The target is Death-on-curing protein from Trichococcus, possibly a single domain of it: MNYLTEEQLIQINARIIQKFTPQEIIGVREKEGLNAVVEAPKATAFGEDAYPTIFDKAAVLLLGIAGKQLFQNANKRTAIAATDIFLHINGYTATWEHDEYIAFVMDVVQRSEETTNDFDELKQDTSAKLQEKYKTKN

The starting binder is a nanobody, numbered sequentially along its chain: QVQLQESGGGLVQPGGSLRLSCAASGFTIIDYPFRWYRQAPGEEREFVAFIYVKFDITNYADSVKGRFTISRDNGKNTLYLQMNSLKPEDTAVYFCVAEGPGGRESWGQGTQVTVSS

Predicted complex (target, then binder):
Amino acid sequence: MNYLTEEQLIQINARIIQKFTPQEIIGVREKEGLNAVVEAPKATAFGEDAYPTIFDKAAVLLLGIAGKQLFQNANKRTAIAATDIFLHINGYTATWEHDEYIAFVMDVVQRSEETTNDFDELKQDTSAKLQEKYKTKN
Amino acid sequence: QVQLQESGGGLVQPGGSLRLSCAASGFTIIDYPFRWYRQAPGEEREFVAFIYVKFDITNYADSVKGRFTISRDNGKNTLYLQMNSLKPEDTAVYFCVAEGPGGRESWGQGTQVTVSS
């Protein structure tokens, strides 16, 4: 299992800003939160993975980045890119168009902001959708 | 359309080095993920290295980590695989693979690397 590092998340955020919104400030806003998001997919309970499938891990990563203000700017766009990259470095490729993926993430984030939603339900929905739309090529 | 052409393979002694190239046409290397795979006779393809140029993200198989380095020349639209400290176990056909729009993969023809005394 290949996990993204804090340094890689910072790099992804910086590249997004440089390419699309170069006037925005690049920087980490919440250092402890950044560490927590990177470590969350690796979490164990009672000697077993808290997030047993790669899609559970990807969903936790997506929601953790998108739902927090870890960076000065581009948190949602960073979540979109980082989750896709995480799946790719673990041998998965997307079967949906990129615009479909962006729309799905924006809907998930909006749902998380509109209510005090059950995190587990939203994570499960996200995991299931990612599993439907990503496949391994071997 | 999208085309990949590998080169730089050959015969080298153990401990030697080779640099493989993957020249891309029909799209820019910046916008898409790329992988190097290898396949020895009678074996399944094995992941070697990954690059997403846009984000400057690389990843390597444990078997090559520290010995192989993926790099690029955006001006030539070309990726490279620098292979150092080569071992007989590295003998294989090496493939460059791009993930294009809609998740479709484009494969090069492969280049043979042989590590032998």

All structures and binding effects here are predicted by computation, not measured in a laboratory.

## Design 1: D56V

The binder's D56, in CDR2, hydrogen-bonds through its backbone to the target's Q11. Does its side chain matter, or can valine stand in?

D56V is a poorer predicted binder, with no reliable pose. Valine could offer the same backbone bond, so that contact does not explain the drop. The acid may be useful near the target's positively charged R15.

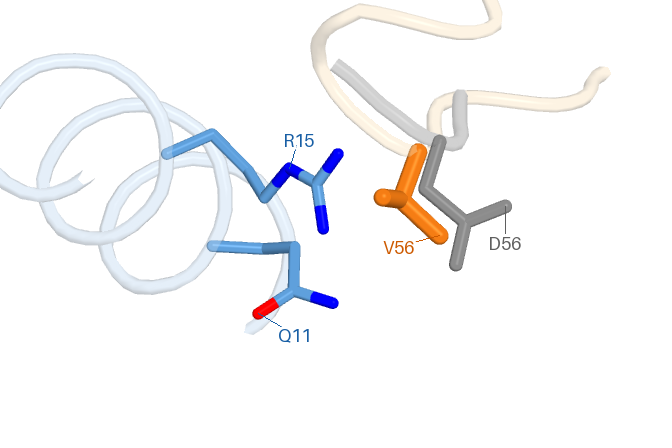
D56V near target Q11 and R15, with the old side chain gray, the new one orange and the target's residues blue. Each close-up shows one of several predicted models, with close polar atoms joined by dashes; the text goes by what most predictions agree on, which may be fewer bonds.

## Design 2: E99Y

In CDR3, E99 hydrogen-bonds to the target's H88 and rests against H88 and T93. What happens when tyrosine replaces it?

The swap is expected to enhance affinity, and E99Y becomes the baseline. Y99 lies against H88 and T93 and also reaches the target's K137. Binder R35 gains a hydrogen bond to target H88, binder G102 a backbone-to-backbone bond with target W96, and binder R104 a salt bridge with target E97. The broad ring probably helps seat the whole loop.

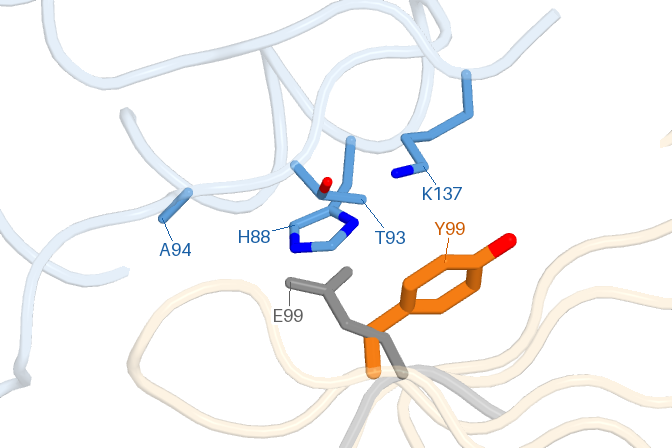
E99Y with target H88, T93, A94 and K137.

## Design 3: Y99T

The binder's Y99 now spans target H88, T93 and K137. How does threonine, a smaller residue with a hydroxyl of its own, compare?

Y99T is a far poorer predicted binder, and the complex cannot be placed with confidence. Threonine is probably too short to cover the surface that the ring does.

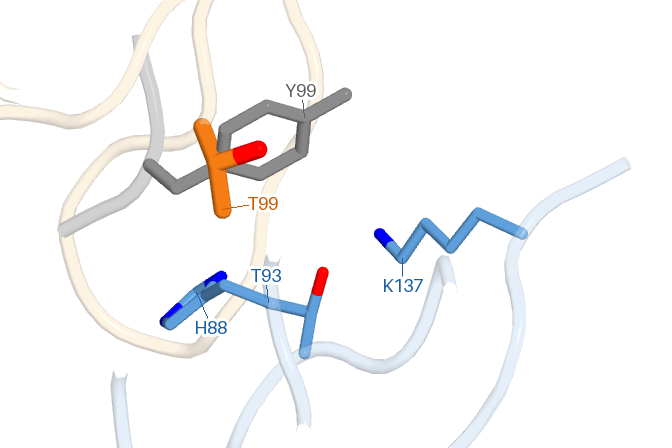
Y99T with target H88, T93 and K137.

## Design 4: E105D

E105, in CDR3, leans on the target's K137 and forms a salt bridge with it. What does the same charge do on a shorter side chain?

This swap is expected to reduce affinity sharply. D105 keeps the salt bridge but no longer packs against K137. Glutamate's extra reach may matter, though so small a contact change hardly explains so large a drop.

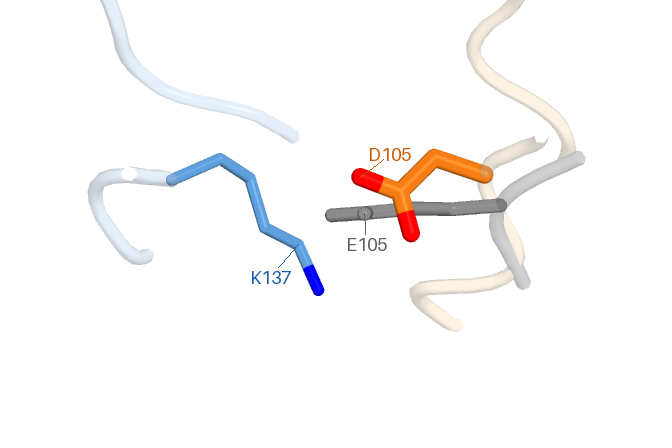
E105D beside target K137.

## Design 5: Y99M

Can methionine, long and flexible, take over from the binder's Y99 against target H88, T93 and K137?

The result is a poorer predicted binder. M99 keeps only T93, and although binder R35 now touches target G91, the backbone bond from binder G102 to target W96 disappears. A flat, rigid ring seems to support the loop better than a flexible chain.

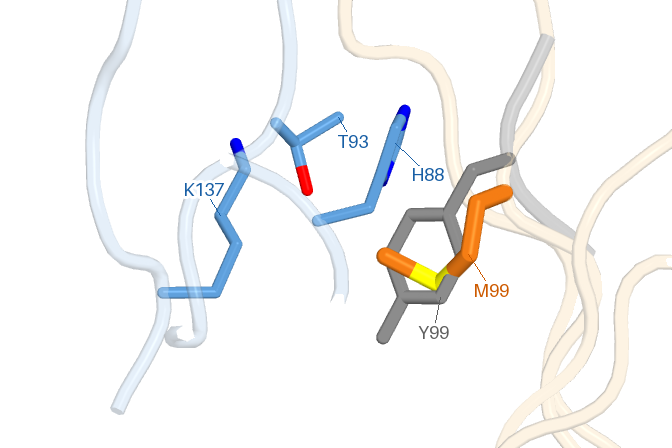
Y99M with target H88, T93 and K137.

## Design 6: I30T

I30, in CDR1, only grazes the target's K19. What follows if it becomes a smaller, polar threonine?

Expected affinity is essentially unchanged, and the baseline stays. T30 makes no lasting contact with the target, so there was probably little here to lose.

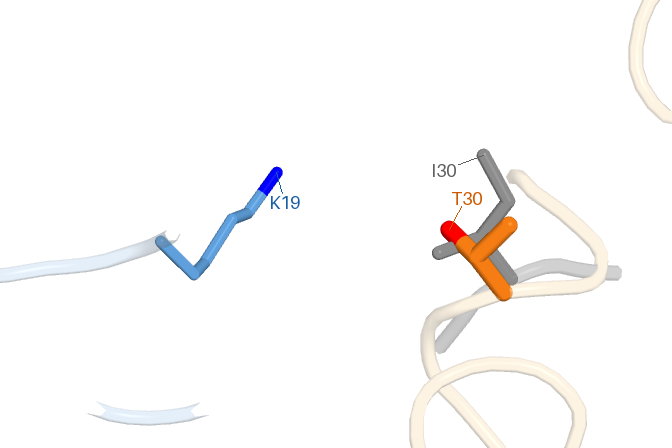
I30T near target K19.

## Design 7: G102L

G102, in CDR3, hydrogen-bonds backbone to backbone with the target's W96. What would a leucine side chain do here?

G102L is a much poorer predicted binder. Leucine packs against target W96 and E97, but the backbone bond goes. So do the binder's salt bridges from R104 to target E97 and from E105 to target K137, and the bond from binder R35 to the target's Y92 backbone. Glycine probably allows a close approach or a backbone shape that leucine cannot.

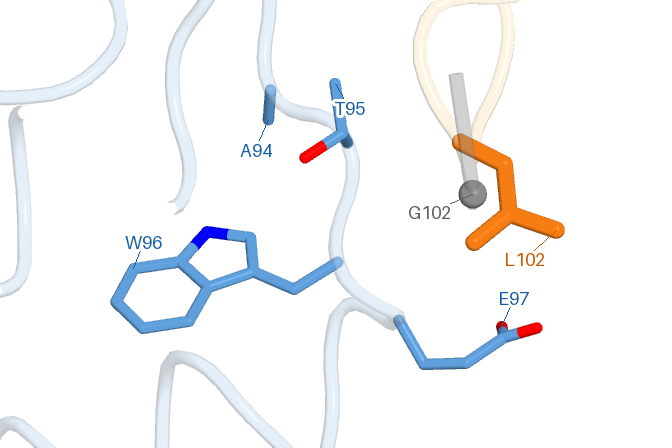
G102L with target A94, T95, W96 and E97.

## Design 8: Y52L+K54G

In CDR2, Y52 sits against the target's I85, while the backbone of K54 hydrogen-bonds to the target's R15. How does the loop fare with leucine and glycine instead?

The pair is expected to reduce affinity greatly, and no dependable pose emerges. Losing the ring could weaken packing on I85, and glycine could loosen the loop, but the two effects cannot be separated.

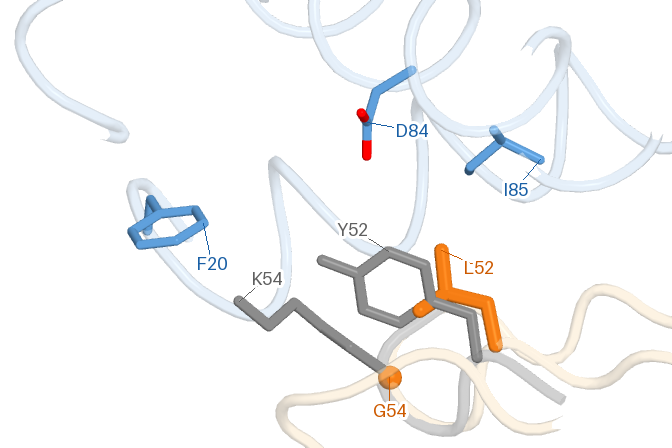
Y52L+K54G with target F20, D84 and I85.

## Design 9: F55D

F55, in CDR2, nestles among the target's helical residues I12, I16, A81 and I85, with a backbone hydrogen bond to Q11. What does aspartate make of this site?

F55D is a far poorer predicted binder, with no convincing placement on the target. The patch is hydrophobic, and a small charged group would likely leave it unfilled while giving up favorable contact with water.

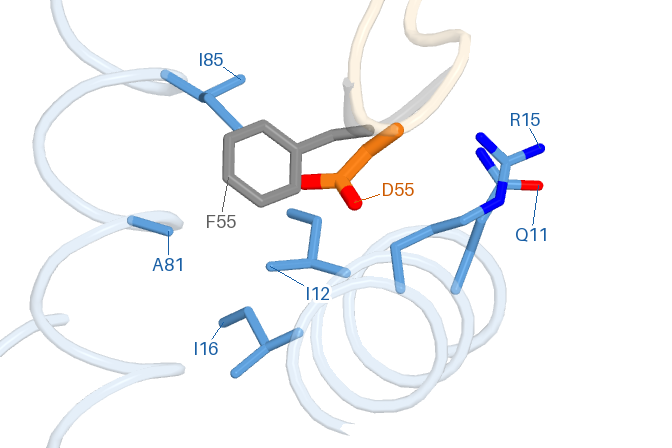
F55D, superposed on the baseline's pose, with target Q11, I12, R15, I16, A81 and I85.

## Design 10: P101G

P101, in CDR3, brushes the target's W96 and E97. What comes of trading rigid proline for flexible glycine?

We get a better predicted binder, and the baseline becomes E99Y+P101G. G101 only skims target A94 and W96, so direct contacts do not explain the gain. A freer backbone may help the neighboring binder residues lie along the target.

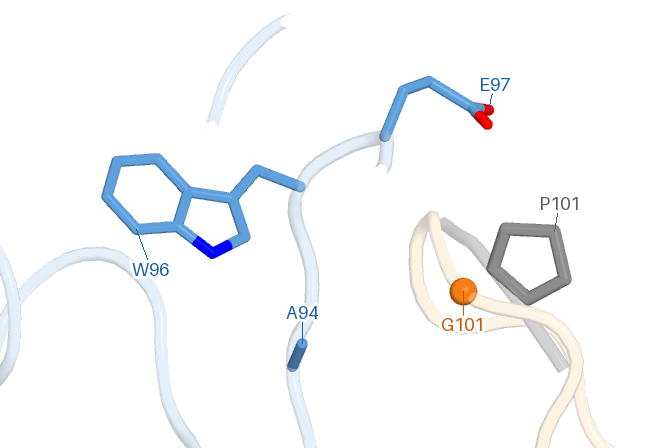
P101G with target A94, W96 and E97.

## Design 11: G102I+G103F

The binder's G102 and G103 make backbone-to-backbone bonds with target W96 and A94, respectively. How do two large hydrophobic residues fare in their place?

Together they are expected to reduce affinity severely, leaving no trustworthy pose. Bulk probably obstructs the close pairing of the two backbones, though neither swap can be singled out.

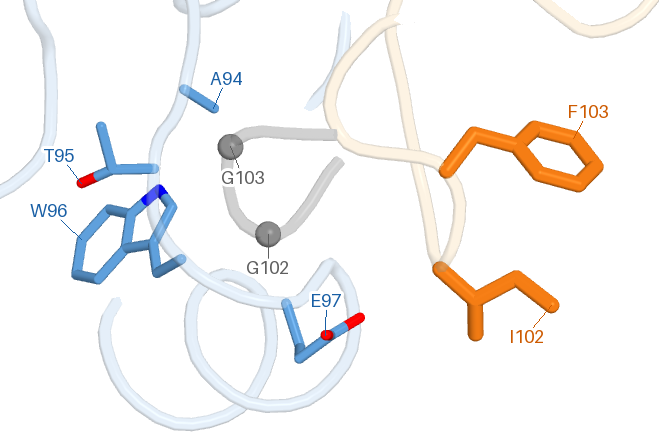
G102I+G103F, superposed on the baseline's pose, with target A94, T95, W96 and E97.

## Design 12: Y52N+E105R

Binder Y52 contacts target I85, and binder E105 packs and pairs with target K137. What if they become asparagine and arginine?

This is a much poorer predicted binder, and its position on the target is uncertain. Arginine would put a positive charge beside K137, and asparagine offers little hydrophobic surface to I85. Either or both could be responsible.

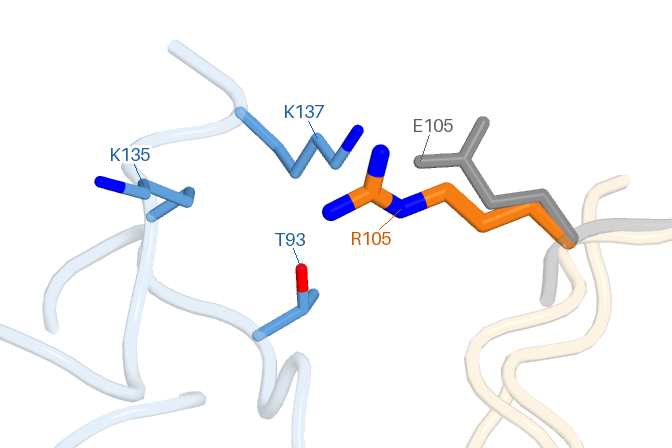
E105R, superposed on the baseline's pose, with target T93, K135 and K137.

## Design 13: I30T

In the present baseline, the binder's I30 has no persistent contact with the target. Does threonine behave differently now that P101G is in place?

It is neither a better nor a poorer predicted binder, and the swap is not kept. T30 also stays clear of the target, which likely explains the indifference.

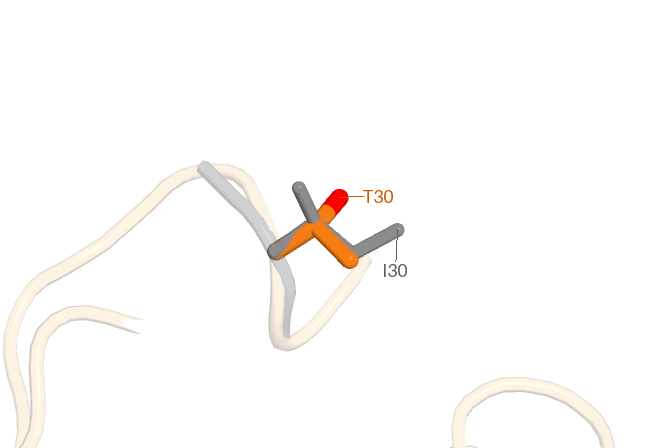
I30T, with no target residue close enough to be drawn.

## Design 14: I30T+K54M

Binder I30 stands apart from the target, and binder K54 meets it through a backbone bond to R15. What do threonine and methionine do together?

The pair is expected to enhance affinity, and both swaps join the baseline. M54 keeps the R15 bond and adds packing against target K19 and F20, while T30 just grazes K19. Since I30T alone made no difference, the gain most likely comes from K54M. Methionine offers hydrophobic surface to F20 and removes a positive charge near R15 and K19.

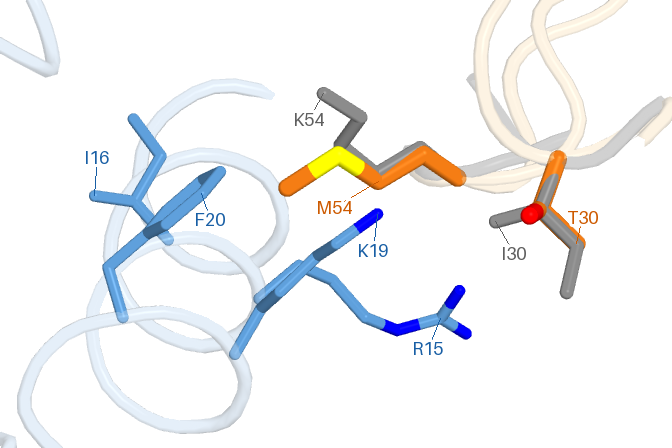
I30T+K54M with target R15, I16, K19 and F20.

## Design 15: G102R+G103W

Binder G102 and G103 still pair with the backbone of target W96 and A94. Could arginine, with the target's acidic E97 nearby, and tryptophan serve instead?

Predicted affinity is greatly reduced. Both backbone bonds vanish, R102 scarcely reaches E97, and W103 finds no stable contact. Binder R104 trades its E97 salt bridge for contacts with target T95, and even binder D56 loses a salt bridge to target R15. Such scattered changes suggest that the whole binder has shifted.

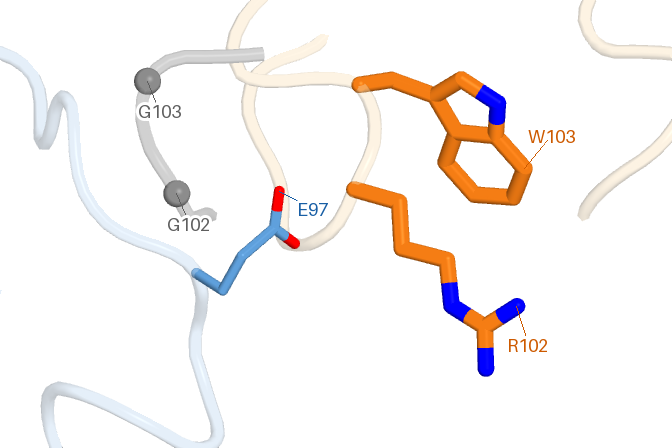
G102R+G103W near target E97, with the baseline binder superposed on the new pose.

## Design 16: G102H

What about changing only the binder's G102, the backbone partner of target W96, to a polar histidine?

G102H is a far poorer predicted binder. Histidine hydrogen-bonds to target E97 and rests against it, but the W96 bond and binder R104's salt bridge to E97 are lost. Polar and hydrophobic replacements behave alike, which points to the presence of a side chain as the problem.

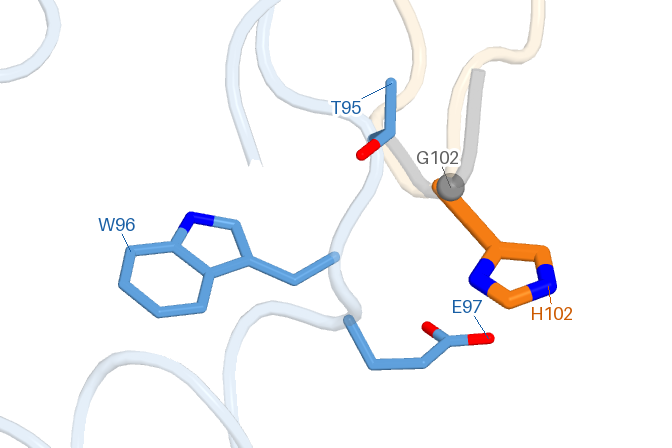
G102H with target T95, W96 and E97.

## Design 17: G102I+R104N

Binder G102 bonds to the backbone of target W96, and binder R104 forms a salt bridge with target E97. How do isoleucine and asparagine compare?

The combination is expected to reduce affinity steeply. I102 packs against target W96 and H98 without the backbone bond, and N104 holds no regular contact. Binder R35, Y37 and M54 add some packing, but the salt bridge from binder D56 to target R15 breaks. Losing G102 could be enough to explain this, so the share due to R104N is unknown.

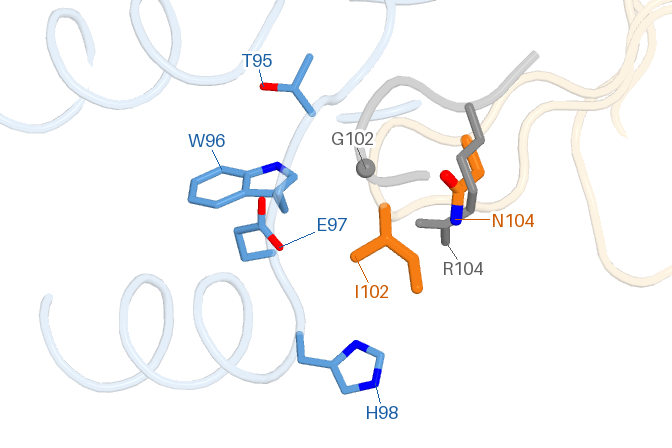
G102I+R104N with target T95, W96, E97 and H98.

## What the target wants

The best design is design 14, carrying I30T+K54M+E99Y+P101G. It is a far better predicted binder than the start, with a confidently modelled interface: QVQLQESGGGLVQPGGSLRLSCAASGFTITDYPFRWYRQAPGEEREFVAFIYVMFDITNYADSVKGRFTISRDNGKNTLYLQMNSLKPEDTAVYFCVAYGGGGRESWGQGTQVTVSS

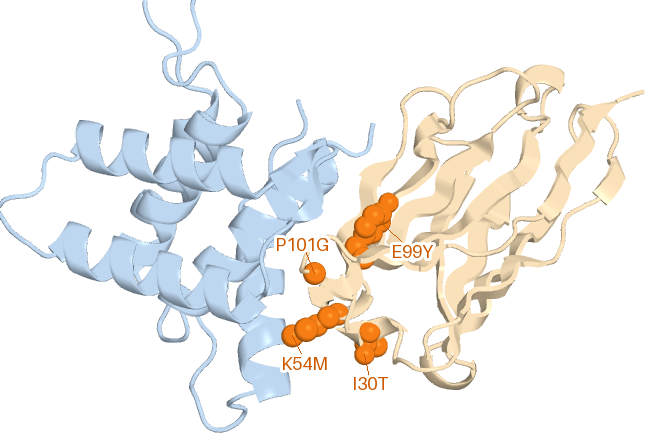
The whole final complex, with the target pale blue, the binder pale orange and the side chains that differ from the start as orange spheres.

On the target's helices, the predictions favor hydrophobic cover from CDR2. Binder F55 fills the patch of I12, I16, A81 and I85, flanked by binder Y52 and I57, while binder M54 reaches target K19 and F20. Binder P33, R35, F50 and N59 surround target H88 and I89, though these four were never varied.

Along the target's strand and the loop after it, the predictions favor an aromatic ring at binder position 99, across target H88, T93 and K137, followed by glycines at 101 to 103. The backbones of binder G102 and G103 then pair with target W96 and A94. Opposite charges complete the modelled interface: binder D31 with target K19, binder D56 with target R15, binder R104 with target E97, and binder E105 with target K137.

The predictions argue against a charge at binder position 55, valine at 56, a small or flexible residue at 99 and a shorter acid at 105. Most consistently, they argue against a side chain at 102, where every replacement costs far more than any new contact returns.